Scientist: The target is a histidine kinase/HSP90-like ATPase domain-containing protein from an unclassified Helicobacter: MHSKIFNVSADFKSIDKLIKNLPVFSLTKHQDITLVLFEVLSNILEHAIFGNEKNEIFEGKIKKSLQKINLSFFHQSNKLEVIIHYRRIPYTKKSRCFFGGNGKKIIKYLCKNYSYGNIGKMAYEKISFCLK

The starting nanobody, numbered sequentially along its chain: QVQLQESGGGLVQAGGSLRLSCAASGSFVFILGMGWYRQAPGKQRELVAAINAFGSTDYANSVKGRFTISRDNAANTVYLQMNSLKPEDTAVYYCNVPVFRAFAPPRDYWGQGTQVTVSS

Structure prediction before any mutation:
Amino acid sequence: MHSKIFNVSADFKSIDKLIKNLPVFSLTKHQDITLVLFEVLSNILEHAIFGNEKNEIFEGKIKKSLQKINLSFFHQSNKLEVIIHYRRIPYTKKSRCFFGGNGKKIIKYLCKNYSYGNIGKMAYEKISFCLK
Amino acid sequence: QVQLQESGGGLVQAGGSLRLSCAASGSFVFILGMGWYRQAPGKQRELVAAINAFGSTDYANSVKGRFTISRDNAANTVYLQMNSLKPEDTAVYYCNVPVFRAFAPPRDYWGQGTQVTVSS
Repeated sequence: MHSKIFNVSADFKSIDKLIKNLPVFSLTKHQDITLVLFEVLSNILEHAIFGNEKNEIFEGKIKKSLQKINLSFFHQSNKLEVIIHYRRIPYTKKSRCFFGGNGKKIIKYLCKNYSYGNIGKMAYEKISFCLK
Repeated sequence: QVQLQESGGGLVQAGGSLRLSCAASGSFVFILGMGWYRQAPGKQRELVAAINAFGSTDYANSVKGRFTISRDNAANTVYLQMNSLKPEDTAVYYCNVPVFRAFAPPRDYWGQGTQVTVSS
């Protein structure tokens, strides 16, 4: 088993940099992996950390969280598991739907498993990929 | 299945200390977070402290600076050191372990509860 850990600032520039420089775990699945990770991380920023649409970020006032998002990659054989840890805002504004229609399809078609949980404000998401 | 074994509760005078432990068994279960909730009679269950596999923690404001959560990853055991105990800390303390499910909220496993009683 081989593991890699990333600590990424909670902003879109840092997520984009992570995705662009992501190690290749599978030549055939790399694009699928990067698409799923971008969708999940974008959803985390927009809904779980900032809790709203990204208006303030794009209107010339960049809002940064001091929080780092932890990503742990576990690669063994033809399986890649990614665990994402972050601190979320309270559940005062969110509906139960974490992903929109296209995002939900991306996750269901491009990964083997996706799960989400929290204890207190600490949230975690687990994504499993089959690399063949 | 996850099985939780709690210990360390009891009766203590105000200002005293107790150490709770919760051991999880079921060696093929993914456990990413562990912690404690408490419930006093007539009150809602509240988070006390939680820790994840990466050492990140969350504490209720009422216990910050007095309680310390820690984890022994090799033993799948979480500890709550409770110092400077107050009568307001009197409650049943429950160990909680969420277990991940595909495209669904996790299934929560709960200990049977351990009584902590702080006398004035």

Colleague: The structures are modeled rather than measured, so every binding effect is a prediction.

Scientist: What happens with tyrosine in place of the binder's Leu32 and leucine in place of Ala50?

Colleague: The pair is predicted to weaken binding greatly. Leu32 originally rests against target Tyr124, and Ala50 against target Ile119. The variant cannot be placed reliably, so crowding by the larger side chains is only an inference. The starting design remains the current lead.

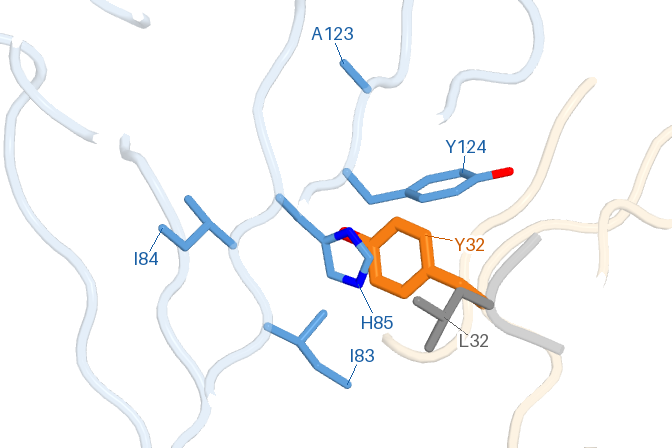
Tyrosine in place of Leu32, overlaid on the earlier pose near target His85 and Tyr124, with the old side chain gray, the new one orange and target residues blue. Dashes in these pictures mark polar contacts in a single prediction; the discussion ignores those that don't recur across predictions.

Scientist: How about arginine in place of Ala53, lysine in place of Pro98 and serine in place of Ala102?

Colleague: Predicted affinity is much higher, making this the current lead. Ala53 has no stable partner, whereas Arg53 reaches target His85 and hydrogen-bonds to target Ser72. Lys98 keeps proline's contact with target Tyr124 and adds Ile119. Ser102 turns a marginal position into a hydrogen bond with target Glu81. The whole binder also shifts, so no single substitution earns the credit.

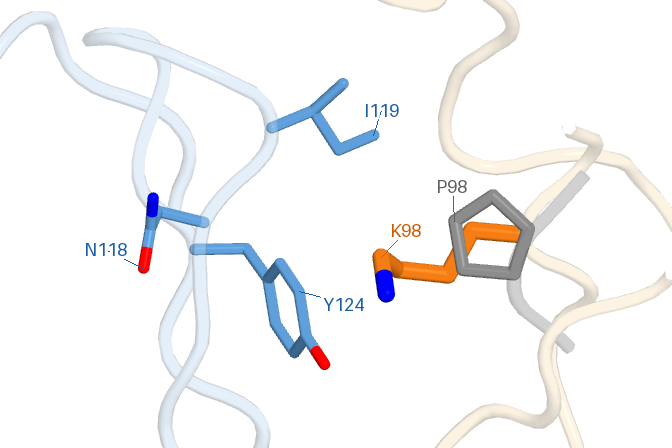
Lysine in place of Pro98 near target Ile119 and Tyr124, with the old binder overlaid on the new pose.

Scientist: And tyrosine in place of Phe100, isoleucine in place of Pro106 and lysine in place of Arg107?

Colleague: Predicted affinity is about the same, so none is kept. Tyr100's hydroxyl bonds to target Glu81, but Ser102 loses its bond there, perhaps an even trade. Ile106 touches target Tyr124 and Lys126 as proline does, and position 107 remains without a steady partner.

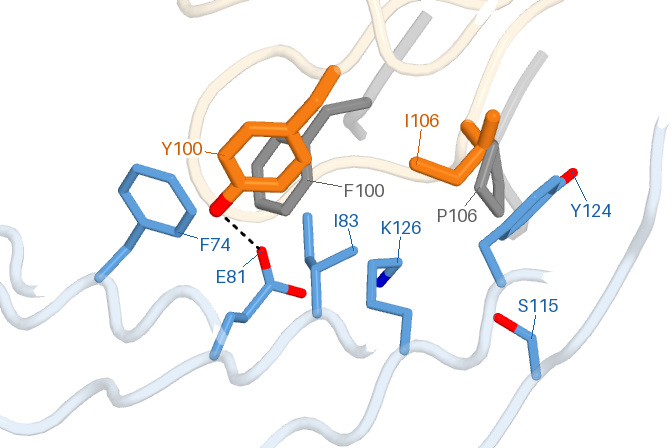
Tyrosine in place of Phe100 and isoleucine in place of Pro106, near target Glu81, Tyr124 and Lys126.

Scientist: What about asparagine in place of Ser56 and glutamate in place of Ala104?

Colleague: The predicted effect is roughly neutral, and the current lead stands. Position 56 exchanges a hydrogen bond to target Arg87 for contact with target Met122. Position 104 bonds to target Lys126 through its backbone, which either residue supplies.

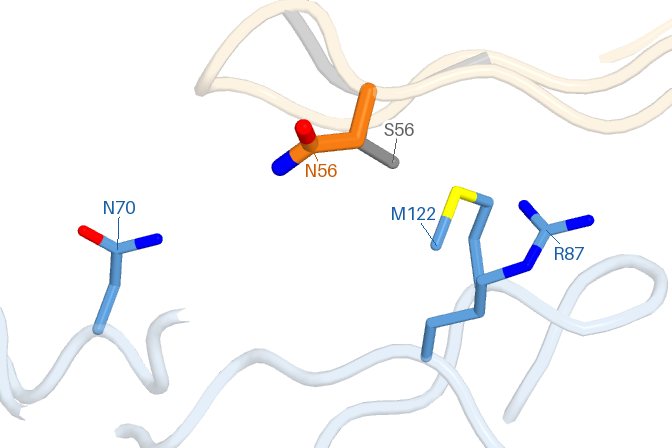
Asparagine in place of Ser56, near target Arg87 and Met122.

Scientist: Suppose glutamate goes in place of both Phe30 and Phe100?

Colleague: That is predicted to impair binding and is dropped. Glu30 loses the ring's packing against target Phe74 and Ile83. Glu100 forms a salt bridge with target Lys126 but sits near the target's negative Glu81. Lost hydrophobic contact and repulsion plausibly outweigh the bridge.

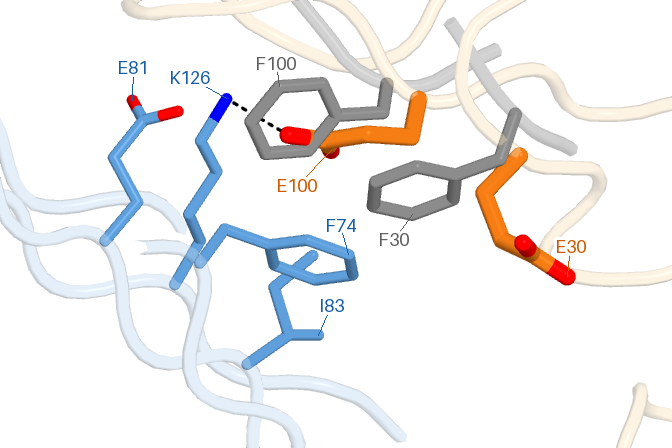
Glutamate in place of Phe30 and Phe100, near target Phe74, Glu81, Ile83 and Lys126.

Scientist: What comes of glutamate in place of Ala104, isoleucine in place of Pro106 and threonine in place of Asp108?

Colleague: Predicted binding hardly changes, so the current lead stays. Ile106 adds a backbone hydrogen bond to target Ser115, Glu104 keeps the existing backbone bond, and position 108 still lacks a lasting contact. Elsewhere, Ser56 loses its bond to target Arg87, possibly offsetting the gain.

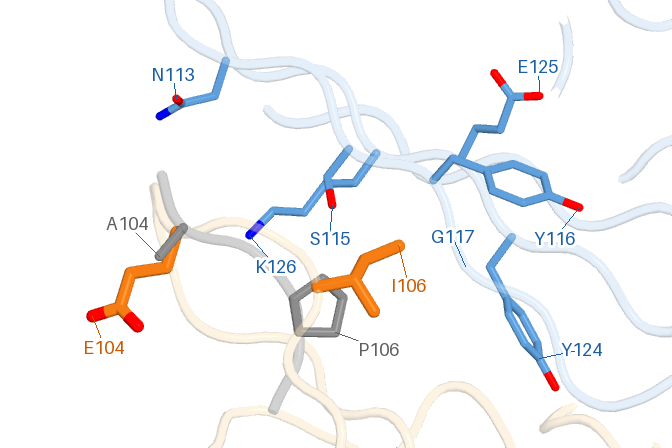
Isoleucine in place of Pro106 and glutamate in place of Ala104, near target Ser115, Tyr124 and Lys126.

Scientist: And alanine in place of Lys98, with tyrosine in place of Phe100?

Colleague: Together they are predicted to strengthen binding, and both carry forward. Ala98 keeps contact with target Tyr124 but releases Ile119, while Tyr100 takes over from Ser102 in bonding to target Glu81. The binder's framework joins in: Tyr37 meets target Ile119 and bonds to the Gly120 backbone, and Leu47 touches that glycine. Removing the long lysine may let the framework approach, though neither substitution is isolated.

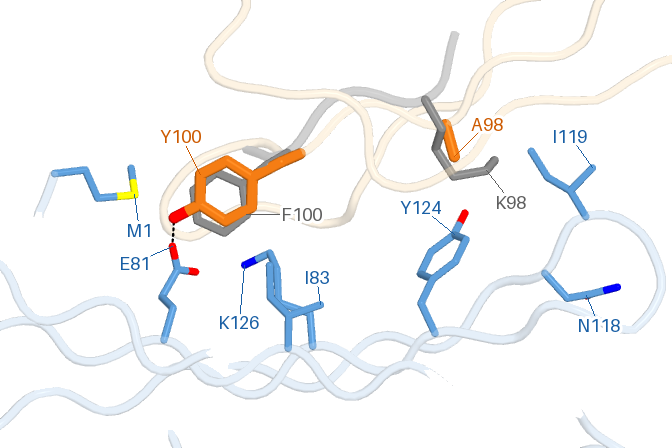
Alanine in place of Lys98 and tyrosine in place of Phe100, near target Glu81, Ile119 and Tyr124.

Scientist: What about alanine in place of Gly33 and isoleucine in place of Pro106?

Colleague: The predicted effect is positive, and this becomes the current lead. Gly33 only grazes target Ile119, whereas alanine, with its added methyl, nestles against target Ile119 and Tyr124. Ile106, which has the backbone NH that proline lacks, bonds to target Ser115. Earlier rounds containing Ile106 are neutral, hinting that Ala33 or the combination matters.

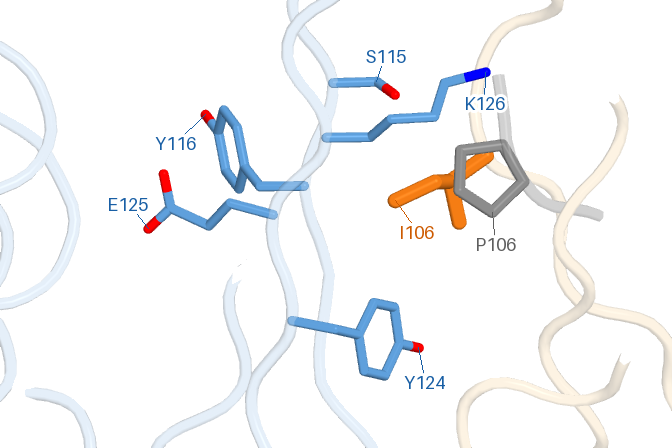
Isoleucine in place of Pro106, near target Ser115, Tyr124, Glu125 and Lys126.

Scientist: How does the binder fare with tyrosine in place of both Phe30 and Arg101, and phenylalanine in place of Ala50?

Colleague: Predicted affinity is far lower, and all are discarded. No dependable pose shows what becomes of the old contacts with target Phe74, Lys126 and Ile119. As in the first round, position 50 gains bulk, suggesting limited room beside target Ile119.

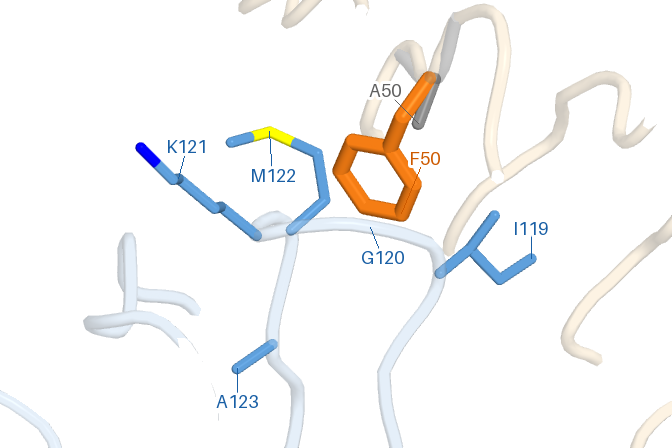
Phenylalanine in place of Ala50, overlaid on the earlier pose near target Ile119 and Met122.

Scientist: And histidine in place of Phe54, with phenylalanine in place of Ile106?

Colleague: These are predicted to impair binding severely, so neither stays. His54 preserves packing against target Asn70 and His85 and adds a hydrogen bond to the former. Phe106 still packs broadly but loses the backbone bond to target Ser115, while Tyr37 loses its bond to target Gly120. The contacts don't fully explain so large a drop.

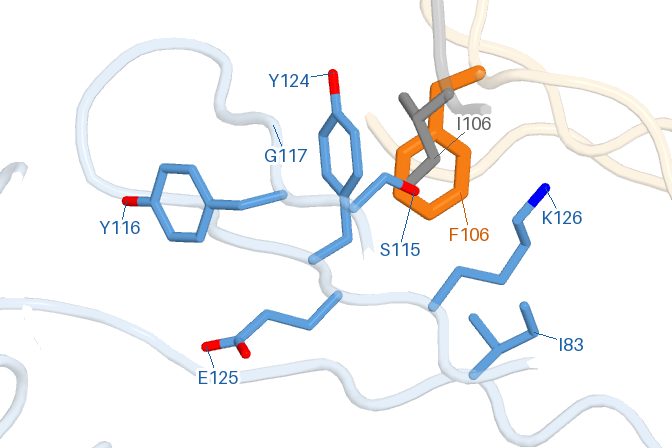
Phenylalanine in place of Ile106, near target Ser115, Tyr116 and Tyr124.

Scientist: What follows from aspartate in place of Phe54 and phenylalanine in place of Tyr100?

Colleague: The predicted effect is negative, and the current lead holds. Short, charged Asp54 loses the ring's contacts with target Asn70 and His85, and neighboring Arg53 lets go of target Ser72 and His85. Phe100 keeps its packing but has no hydroxyl for target Glu81. Either loss could contribute.

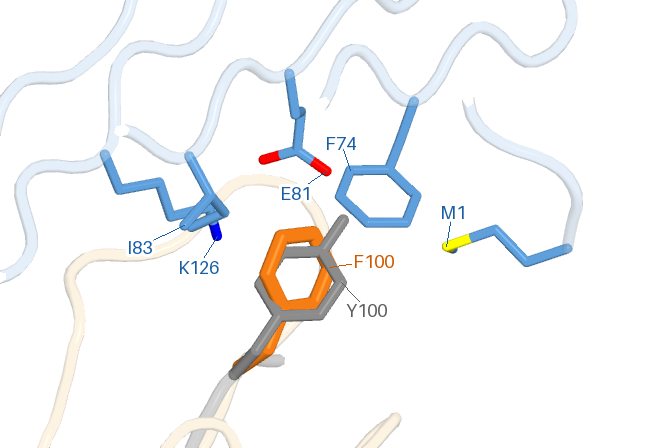
Phenylalanine in place of Tyr100, near target Glu81, Ile83 and Lys126.

Scientist: How about serine in place of Arg53, proline in place of Ala98 and phenylalanine in place of Tyr100?

Colleague: This set is predicted to weaken binding sharply and is left behind. Serine seems too short to reproduce arginine's hydrogen bonds to target Ser72 and His85. Pro98 adds contact with target Ile119, but the framework loses its hold on target Gly120. Phe100 again gives up the hydroxyl's bond.

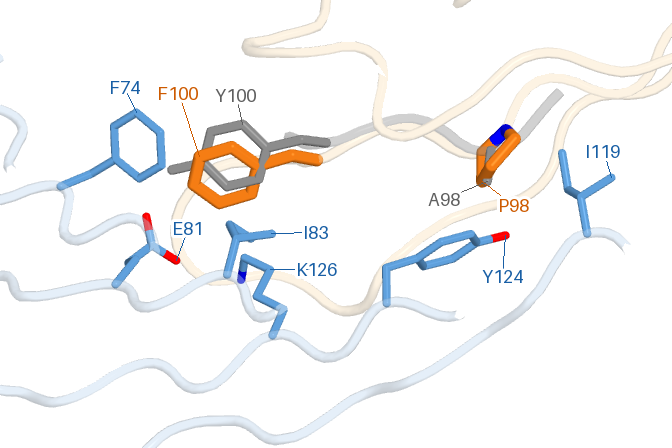
Phenylalanine in place of Tyr100 and proline in place of Ala98, near target Glu81, Ile119 and Tyr124.

Scientist: What of proline in place of Phe54, phenylalanine in place of Asn96 and tryptophan in place of Tyr100?

Colleague: Predicted affinity stays about level, so nothing carries forward. Each replacement preserves a role, which may explain the tolerance: Pro54 lies against target Asn70 and His85, Phe96 touches target Ile119, and Trp100, with its ring NH, still bonds to target Glu81.

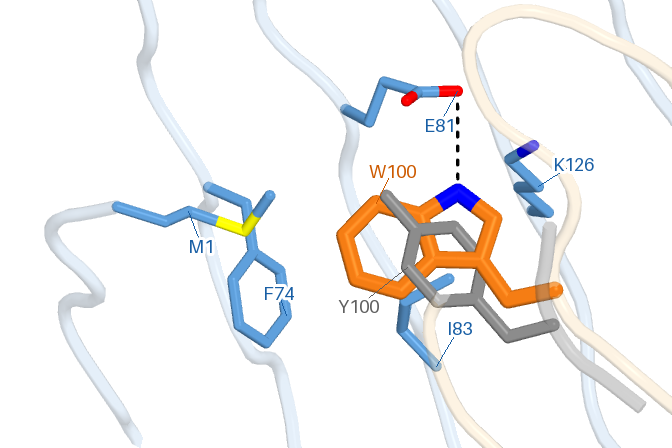
Tryptophan in place of Tyr100, near target Phe74, Glu81 and Ile83.

Scientist: And glutamine in place of Asn96, with glutamate in place of Phe103?

Colleague: Little change in binding is predicted, and the current lead remains. Gln96 still touches target Ile119. Glu103 gives up broad packing, including target Lys112, Phe129 and Cys130, but retains the backbone bond to target Glu81. Its new salt bridge with target Lys79 may compensate.

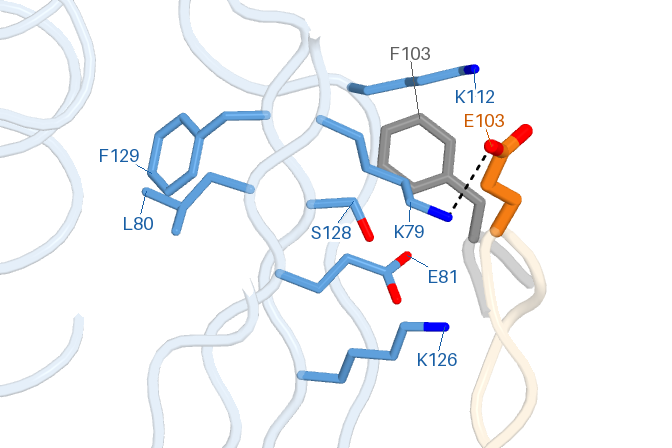
Glutamate in place of Phe103, near target Lys79, Glu81 and Phe129.

Scientist: What happens with asparagine in place of Phe30 and valine in place of both Ala98 and Ala104?

Colleague: Predicted affinity is lower, so these are set aside. Asn30 only brushes target Phe74, where the ring packs. Val98 trades target Tyr124 for Asn118 and Ile119, while Val104 keeps the backbone bond. Losing the ring or enlarging position 98 could be responsible.

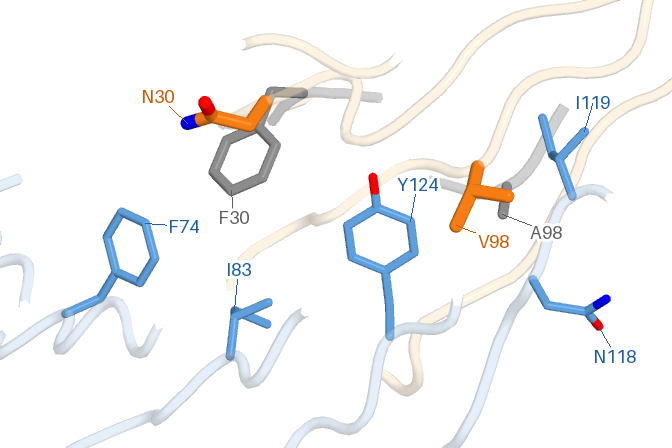
Valine in place of Ala98 and asparagine in place of Phe30, near target Phe74, Ile119 and Tyr124.

Scientist: And valine in place of Ala50, with phenylalanine in place of Tyr100?

Colleague: The predicted effect is about neutral, and neither is adopted. Val50 keeps target Ile119 and adds Met122, so modest growth appears to fit. Phe100 packs as tyrosine does without bonding to target Glu81, suggesting that bond is dispensable.

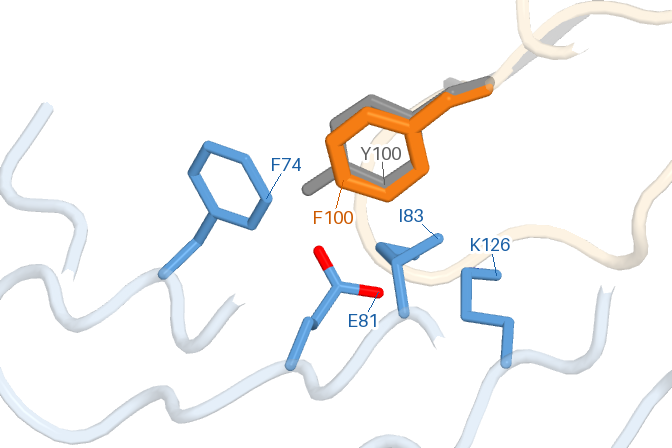
Phenylalanine in place of Tyr100, near target Phe74, Glu81 and Lys126.

Scientist: Which design is best overall?

Colleague: The one from round eight, with predicted affinity far higher than at the start and a confidently modeled interface. It carries Ala33, Arg53, Ala98, Tyr100, Ser102 and Ile106: QVQLQESGGGLVQAGGSLRLSCAASGSFVFILAMGWYRQAPGKQRELVAAINRFGSTDYANSVKGRFTISRDNAANTVYLQMNSLKPEDTAVYYCNVAVYRSFAPIRDYWGQGTQVTVSS

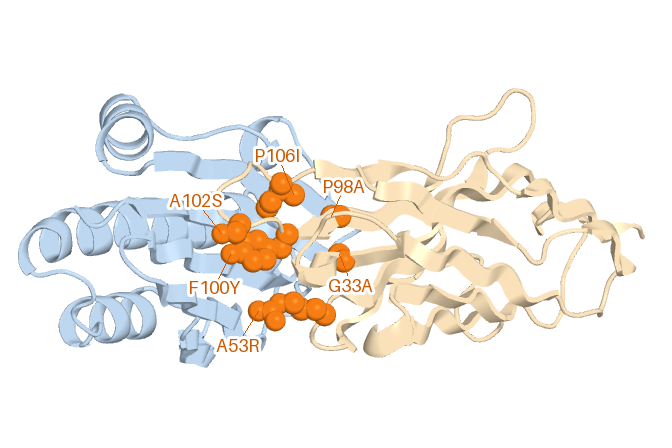
The whole final complex, with the target pale blue, the binder pale orange and side chains that differ from the start as orange spheres.

Scientist: What does this target want from a binder?

Colleague: The predictions favor hydrophobic packing across its strands, supported by hydrogen bonds, though grouped substitutions make each preference an inference. Around target Ile119 and Tyr124, they favor small side chains at binder positions 33, 50 and 98, with isoleucine at 106 reaching target Ser115. They also favor phenylalanine at 30 against target Phe74, a long hydrogen-bond donor at 53 and a nonpolar ring at 54 beside target His85, and an aromatic at 100 over target Ile83 and Lys126.

They disfavor leucine or phenylalanine at 50, phenylalanine at 106, a short side chain at 53, small polar or acidic residues at 30 and 54, and negative charge at 100 beside target Glu81.